The binder covers a mostly helical surface where hydrophobic side chains lie among acidic ones. This surface belongs to the target, a co-chaperone DjlA N-terminal domain-containing protein from Verrucomicrobiaceae.

Target sequence: MTDHLASALLAAVSYIERRDVSEEIADEDVRVLEEIFHHLHLCSEAERECIRECARIVATQVTDARHRQSLSAVIENLDP

The starting binder, a nanobody: EVQLVESGGGLVQAGGSLRLSCVASGIEKGNYFRAWYRQPPGNERDWVATIILSNTRLADSVKGRFTVSRDNAKNTLYLQMNSLEPEDTATYYCWDPWREIWGQGTLVTVSS

In silico complex, binder last:
């Protein structure tokens, strides 16, 4: 079952990670990613597993290799 | 057990360069969220740089002189330090915010 909140989060994180931006915007993106991952760290393990499972499903659906790599990186960083 | 081990510190003249390494062991998958901190003698630890996923950010005091990079195949984070100044003298620590673990640190001494 696809969790639409998890899917929305993954879309946003992957977009930030994959874009090419100026150094100033890239600095801001790091701050945003740090905040996102702070909250993901506070999630329960069940919540993190839901996100990982959703990322695996989405990875089978995307055709762009860079997008797929981004999803894999998120999955790996959410491991205990 | 996950461990972070820093290396590459030493004594260097002002204006010189050093490259620090932080090897993460006990992790099979990539470690995509790490940071460098430094502790000058007699002072608090100060943030130096962060890498998260494919994004990096450096403290203003080291922008243009330091760069951070990662080799995922080796689970190694690097800090390239150029144009070193005496004020860069500190013990440099690798930090994993997700697992909340510190490395043991590597001492960098910059002489004038």
């Amino acid at each position: 079952m696809t969790d639409h909140l998890a899917s929305a989060l993954l879309a946003a994180v992957s977009y930030i990670e994959r874009r090419d931006v100026s150094e100033e915007i890239a600095d801001e993106d790091v701050r945003v990613l740090e905040e996102i991952f702070h909250h993901l760290h506070l999630c329960s393990e069940a919540e993190r597993e839901c996100i990982r499972e959703c990322a695996r499903i989405v990875a089978t659906q995307v055709t762009d290799a860079r997008h797929r790599q981004s999803l894999s990186a998120v999955i790996e960083n959410l491991d205990p | 057990e996950v461990q972070l081990v820093e290396s590459g510190g030493g004594l260097v003249q002002a204006g010189g360069s050093l490259r620090l390494s932080c090897v993460a062991s006990g992790i099979e998958k990539g470690n995509y969220f790490r940071a460098w901190y430094r502790q000058p003698p007699g002072n608090e630890r100060d943030w130096v740089a962060t890498i998260i996923l494919s994004n990096t950010r450096l403290a203003d005091s080291v922008k243009g002189r330091f760069t951070v990079s990662r080799d995922n195949a080796k689970n190694t984070l690097y800090l390239q330090m150029n144009s070193l100044e005496p004020e860069d003298t500190a013990t440099y620590y690798c930090w994993d915010p997700w697992r909340e673990i510190w490395g043991q640190g590597t001492l960098v001494t910059v002489s004038s």

Numbering runs sequentially along each chain, not by an antibody scheme. All structures and outcomes here are computed predictions, not measurements. Every change is made to the binder, and each design is compared with the current lead, initially the starting sequence.

Binder L53, in CDR2, touches target E17, F37, A73 and V74, while W98, in CDR3, rests against target F37, L40, H41, R48 and L78. Suppose L53I+W98L is introduced. What happens to binding?

Result: It likely weakens greatly, and no reliable binding arrangement emerges. Reshaping two hydrophobic contacts may spoil the fit around target F37.

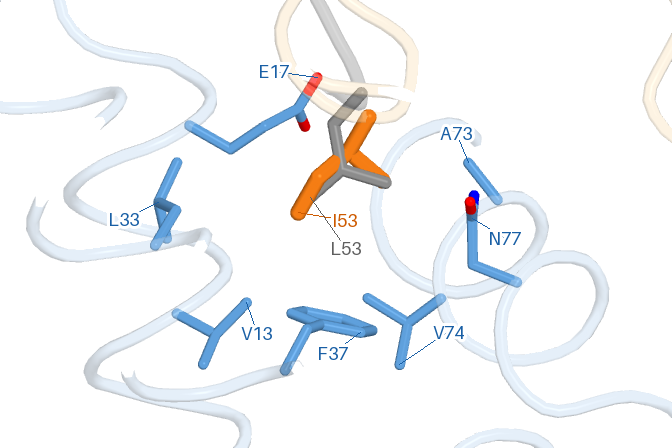
L53I near target E17, F37 and V74, with the old side chain gray, the new orange and target residues blue. The close-ups each come from a single predicted structure, whose polar contacts are dashed; the text counts only contacts that most of the models share.

Binder L53 and S54 both contact target E17, and N55 touches target L33. How does L53I+S54L+N55V bind compared with the current lead?

Result: It is predicted to bind far more weakly, with no dependable placement. An entirely hydrophobic stretch may suit the acidic target E17 poorly.

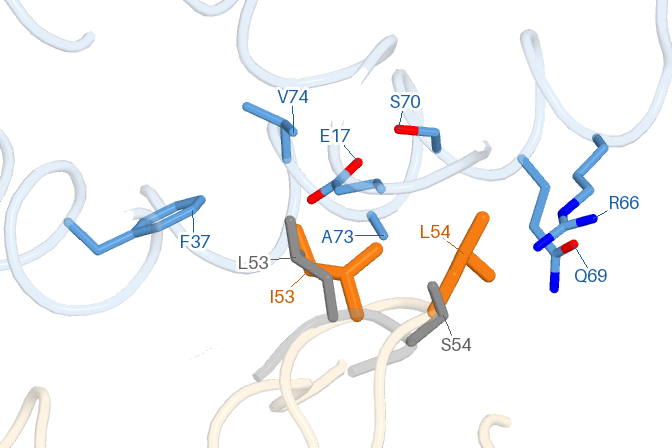
L53I and S54L near target E17, F37 and A73.

Binder T50 touches target V30 and hydrogen-bonds to target E34. Would T50N bind any differently?

Result: Yes, more weakly in the prediction. N50 keeps the hydrogen bond but loses the packing, and binder F33 loses its contacts with target F37 and N77. Threonine's methyl group probably suits target V30 better than an amide does.

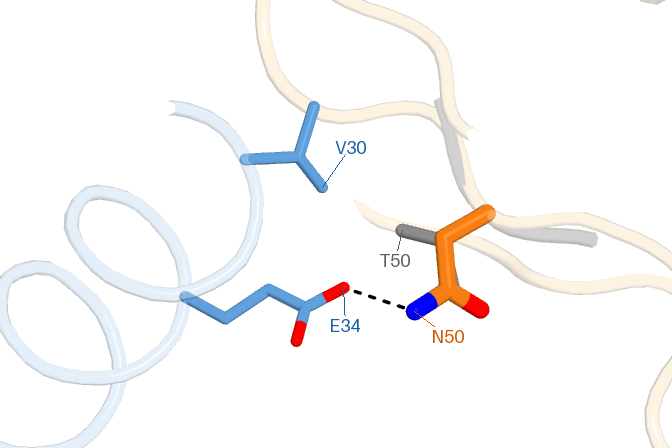
T50N beside target V30 and E34.

Binder Y32, in CDR1, lies against target A73 and hydrogen-bonds to target E76 and, through the backbone, N77. Suppose Y32V is introduced. What follows?

Result: Binding probably weakens. V32 still touches target A73 and N77 but makes neither hydrogen bond, while binder K29 gains a salt bridge to target E76. A short, branched side chain may sit awkwardly here.

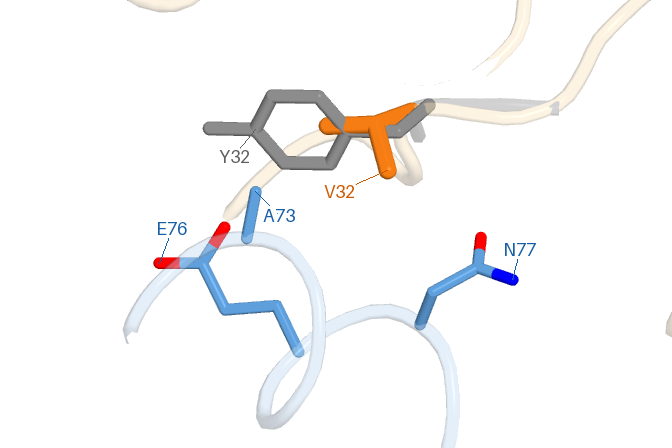
Y32V beside target A73, E76 and N77.

Y32R replaces the same tyrosine on target A73, E76 and N77. How does this design compare?

Result: Its predicted binding is about the same, and the current lead stays. R32 only grazes target E76 and N77, so the contacts do not explain why it is tolerated.

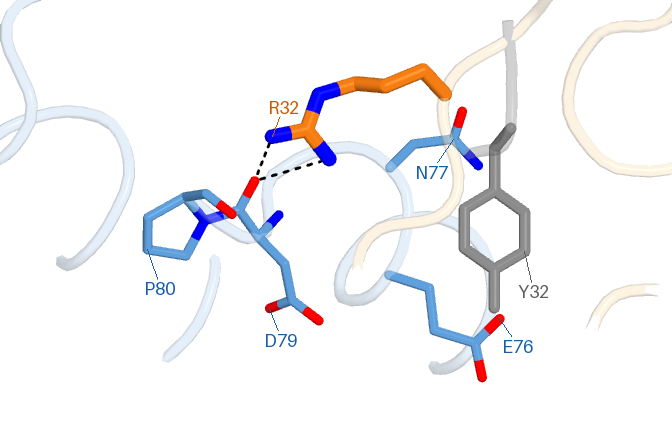
Y32R near target E76, N77 and D79, with the old binder overlaid on the new pose.

Binder Y32 bonds to target E76, T50 bonds to target E34, and R99 brushes target D79 and P80. Would Y32M+T50D+R99N alter binding?

Result: Yes, it is expected to be much weaker, and the binder's position becomes uncertain. Repulsion between D50 and target E34 is one possible cause.

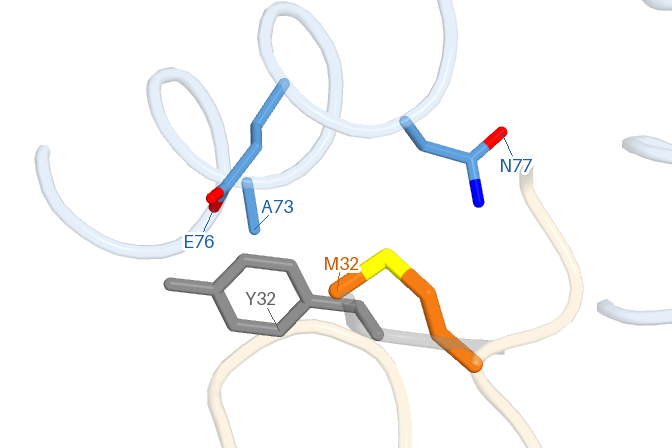
Y32M near target A73, E76 and N77.

Binder T50 meets target V30 and E34, while W98 adds hydrogen bonds with target H41 and D79 to its packing. What happens if T50I+W98H is introduced?

Result: Binding likely falls sharply, with no trustworthy complex. Isoleucine lacks threonine's hydroxyl and histidine covers less surface than tryptophan, so either could contribute.

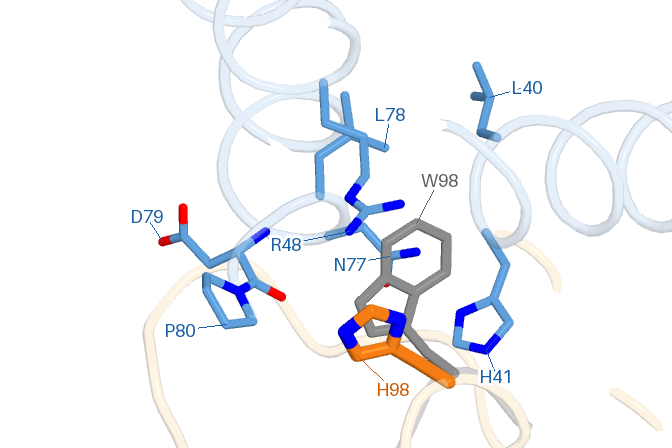
W98H near target L40, H41 and L78, with the variant overlaid on the earlier pose.

Binder S54 bonds to the backbone of target E17, and W98 spans target F37, L40 and L78. How does S54K+W98T compare with the current lead?

Result: Its computed binding is far weaker, without a settled pose. Threonine is plausibly too small to replace the indole ring, though S54K may also hurt.

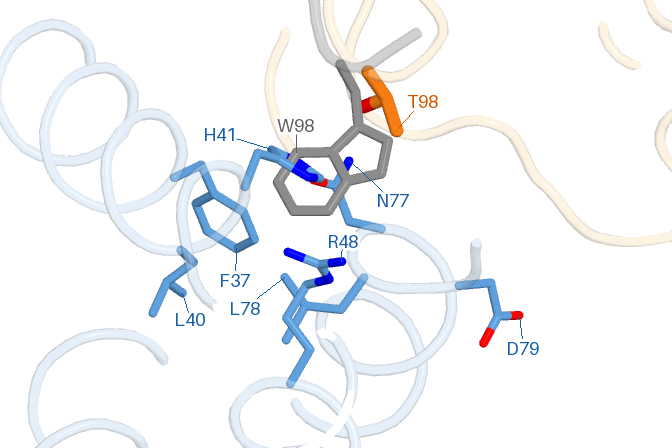
W98T near target F37, L40 and H41.

Binder T50 contacts target V30 and E34, and R57 lies along target D27, V30 and the like-charged R31. Would T50R+R57Y bind differently?

Result: Yes, much more weakly by prediction, with no convincing placement. Arginine may be too long for the space threonine occupies, but its effect is not isolated.

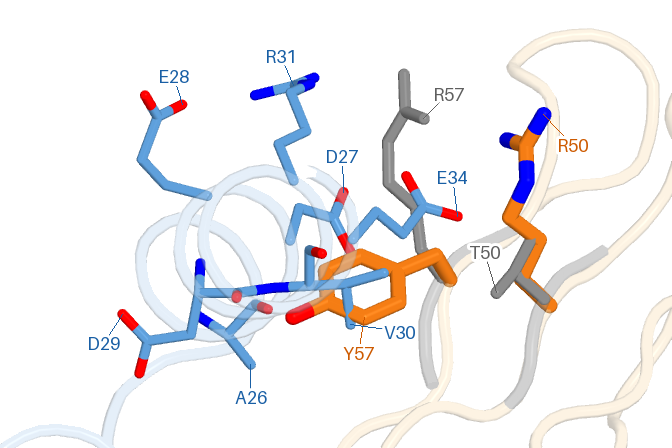
T50R and R57Y near target D27, V30, R31 and E34, with the variant overlaid on the earlier pose.

Binder N55, in CDR2, touches only target L33. Suppose N55K is introduced. What happens to binding?

Result: It likely improves, and this design becomes the current lead. K55 forms a salt bridge with target D29, hydrogen-bonds to the backbone of target I16 and R19, and lies against target E17 and L33. Lysine's length apparently preserves the hydrophobic contact while carrying a positive charge to partners beyond asparagine's reach.

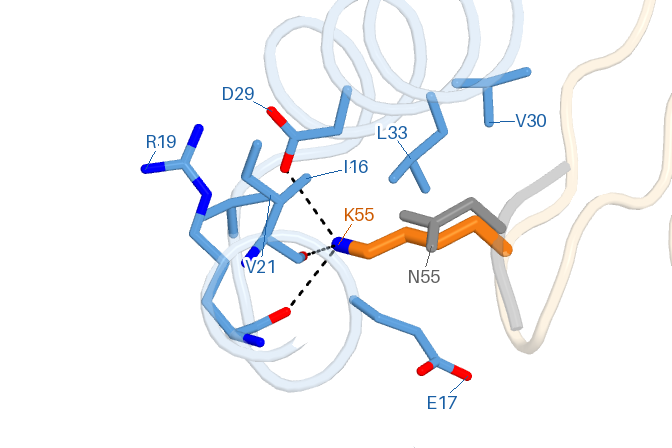
N55K among target I16, R19, D29 and L33.

Binder Y32 bonds to target E76 and N77, and L53 nestles against target F37, A73 and V74. How does Y32K+L53Q compare with the new lead?

Result: It is predicted to bind far more weakly. K32 hardly meets the target, while Q53 keeps leucine's neighbors and adds hydrogen bonds to target E17 and N77. These may not repay the cost of burying a polar amide.

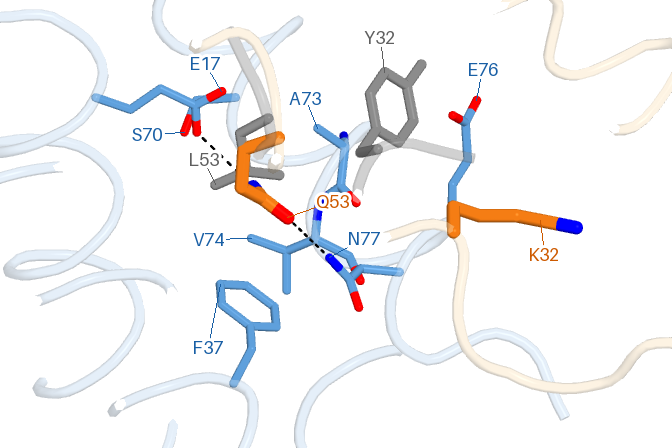
Y32K and L53Q near target E17, F37, E76 and N77.

Binder Y32 touches target E76, K55 pairs with target D29, and W98 covers target F37, L40 and L78. Would Y32M+K55Q+W98Q alter binding?

Result: Yes, modelled binding drops steeply. M32 keeps much of tyrosine's contact, but Q55 loses the salt bridge and backbone bonds, and Q98's packing shrinks to target H41. Both losses probably matter.

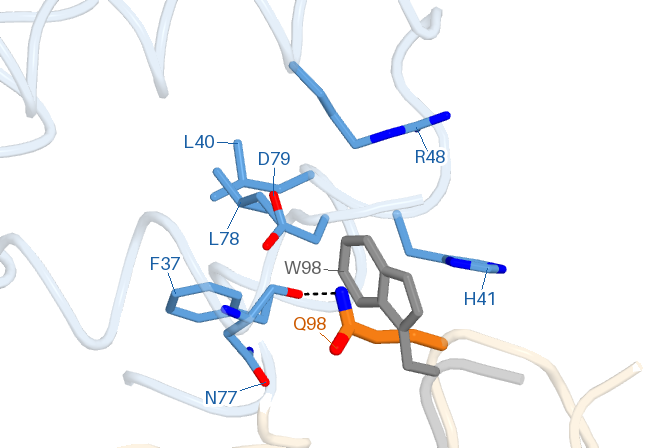
W98Q near target F37, H41 and N77.

Binder F33 and L53 both touch target F37, with L53 also meeting target E17, A73 and V74. Suppose F33S+L53K is introduced. What follows?

Result: Binding probably weakens greatly. S33 only skims target N77, and K53 retains only target E17. Binder Y32 now reaches target F37, but apparently cannot replace the lost hydrophobic cover.

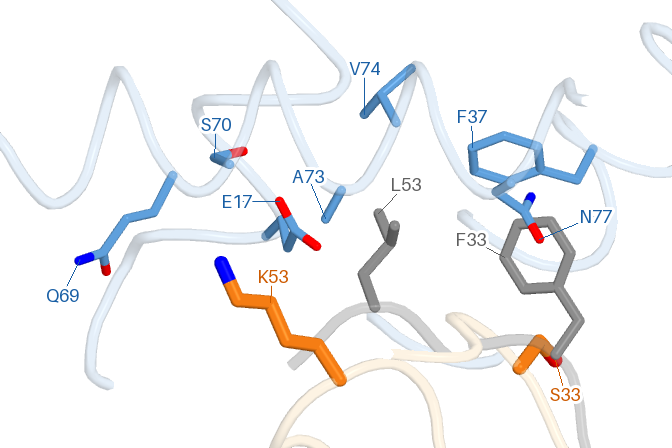
F33S and L53K near target E17, F37 and V74.

Binder Y32 bonds to target E76, F33 touches target F37, and I52 spans target V30, L33, E34 and F37. How does Y32N+F33T+I52F compare?

Result: It is expected to bind much more weakly. N32 and T33 make little contact, F52 misses target V30, and binder T50 loses its bond to target E34. Smaller CDR1 residues and a bulkier CDR2 residue may together disturb the fit.

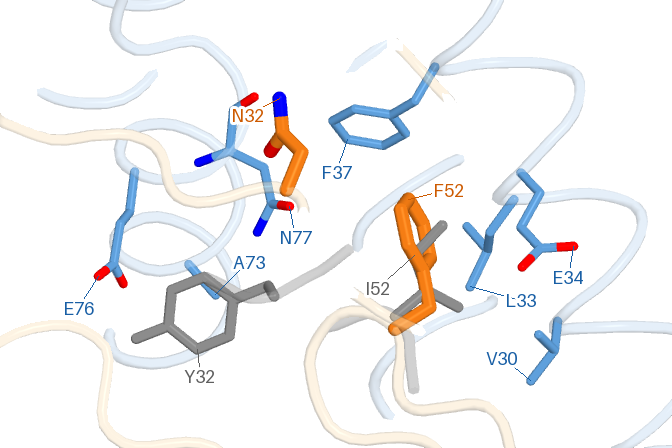
Y32N and I52F near target L33, E34, F37 and N77.

Binder K55 pairs with target D29, and W98 covers target F37, L40 and L78. Would K55W+W98F bind differently?

Result: Yes, far more weakly by prediction, with no reliable pose. Tryptophan cannot form lysine's salt bridge, and phenylalanine lacks the indole's hydrogen-bond donor, so either may contribute.

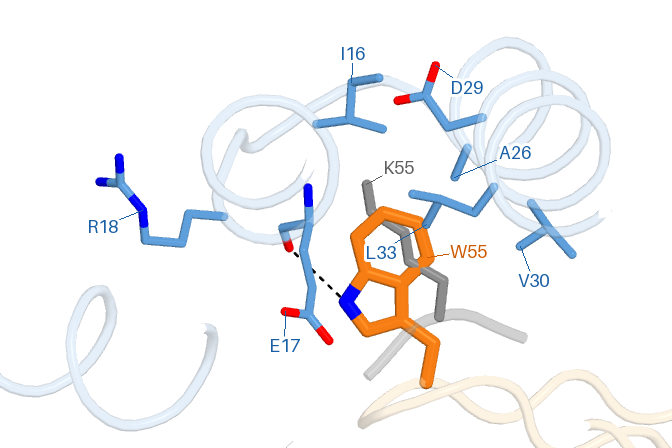
K55W near target I16, D29 and L33.

Binder F33 rests on target F37, and R57 runs past target D27, V30 and R31. Suppose F33Q+R57L is introduced. What happens to binding?

Result: It is predicted to improve, and this design becomes the current lead. L57 keeps arginine's neighbors without placing a positive charge beside target R31. Q33 trades target F37 for a backbone hydrogen bond to target N77, and binder N31 gains backbone bonds to target E76 and N77. Either reduced repulsion or the new bonds could be responsible.

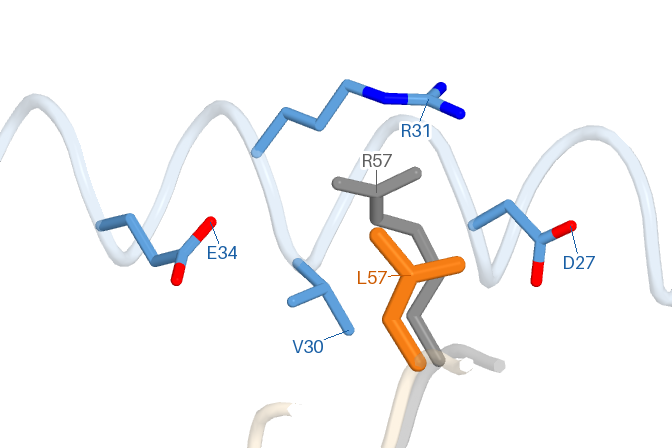
R57L beside target D27, V30 and R31.

Binder Q33 has a backbone bond to target N77, L57 touches target D27, V30 and R31, and E100, in CDR3, grazes target H41. How does Q33W+L57R+E100Q compare?

Result: It is predicted to bind more tightly and becomes the current lead. W33 keeps the backbone bond, lies against target E34 and F37, and hydrogen-bonds to E34. R57 restores the like-charge pairing, and Q100 makes no lasting contact. Tryptophan is a plausible source of the gain, though no design isolates it.

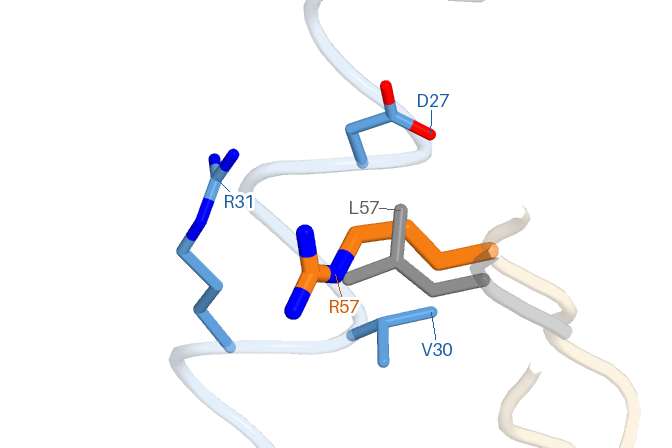
L57R beside target D27, V30 and R31.

Binder Y32 touches target A73 and E76, while I52 and L53 cover target V30, L33, F37 and V74. Would Y32N+I52N+L53N alter binding?

Result: Yes, it is expected to be far weaker, with no dependable placement. Small polar amides probably cannot cover this hydrophobic patch.

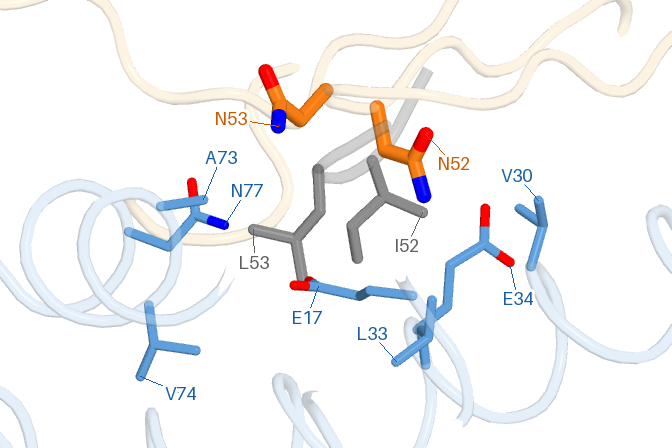
I52N and L53N near target V30, L33 and V74.

The best design carries F33W+N55K+E100Q and is predicted to bind far better than the start: EVQLVESGGGLVQAGGSLRLSCVASGIEKGNYWRAWYRQPPGNERDWVATIILSKTRLADSVKGRFTVSRDNAKNTLYLQMNSLEPEDTATYYCWDPWRQIWGQGTLVTVSS

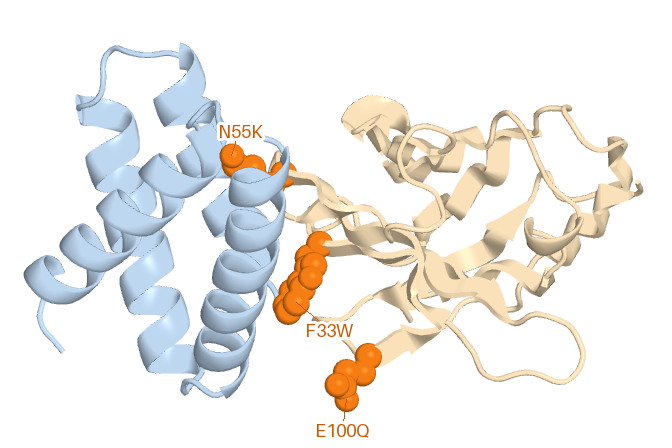
The final complex, with the target pale blue, the binder pale orange and side chains that differ from the start as orange spheres.

The predictions favor hydrophobic cover around target F37, supplied by binder I52, L53, W98 and W33, although glutamine at position 33 also appears in an improved design. At the edges they favor small hydroxyl-bearing residues at binder positions 50 and 54 (though 54 is never changed alone), tyrosine or arginine at 32, and, most clearly, a lysine at 55 that reaches target D29 and the nearby backbone. Binder position 57 accepts arginine or leucine.

They disfavor valine at binder position 32 and asparagine at 50. Every design that replaces binder I52, L53 or W98 is also predicted to bind far more weakly, so these are best kept, though each is only ever changed alongside other residues.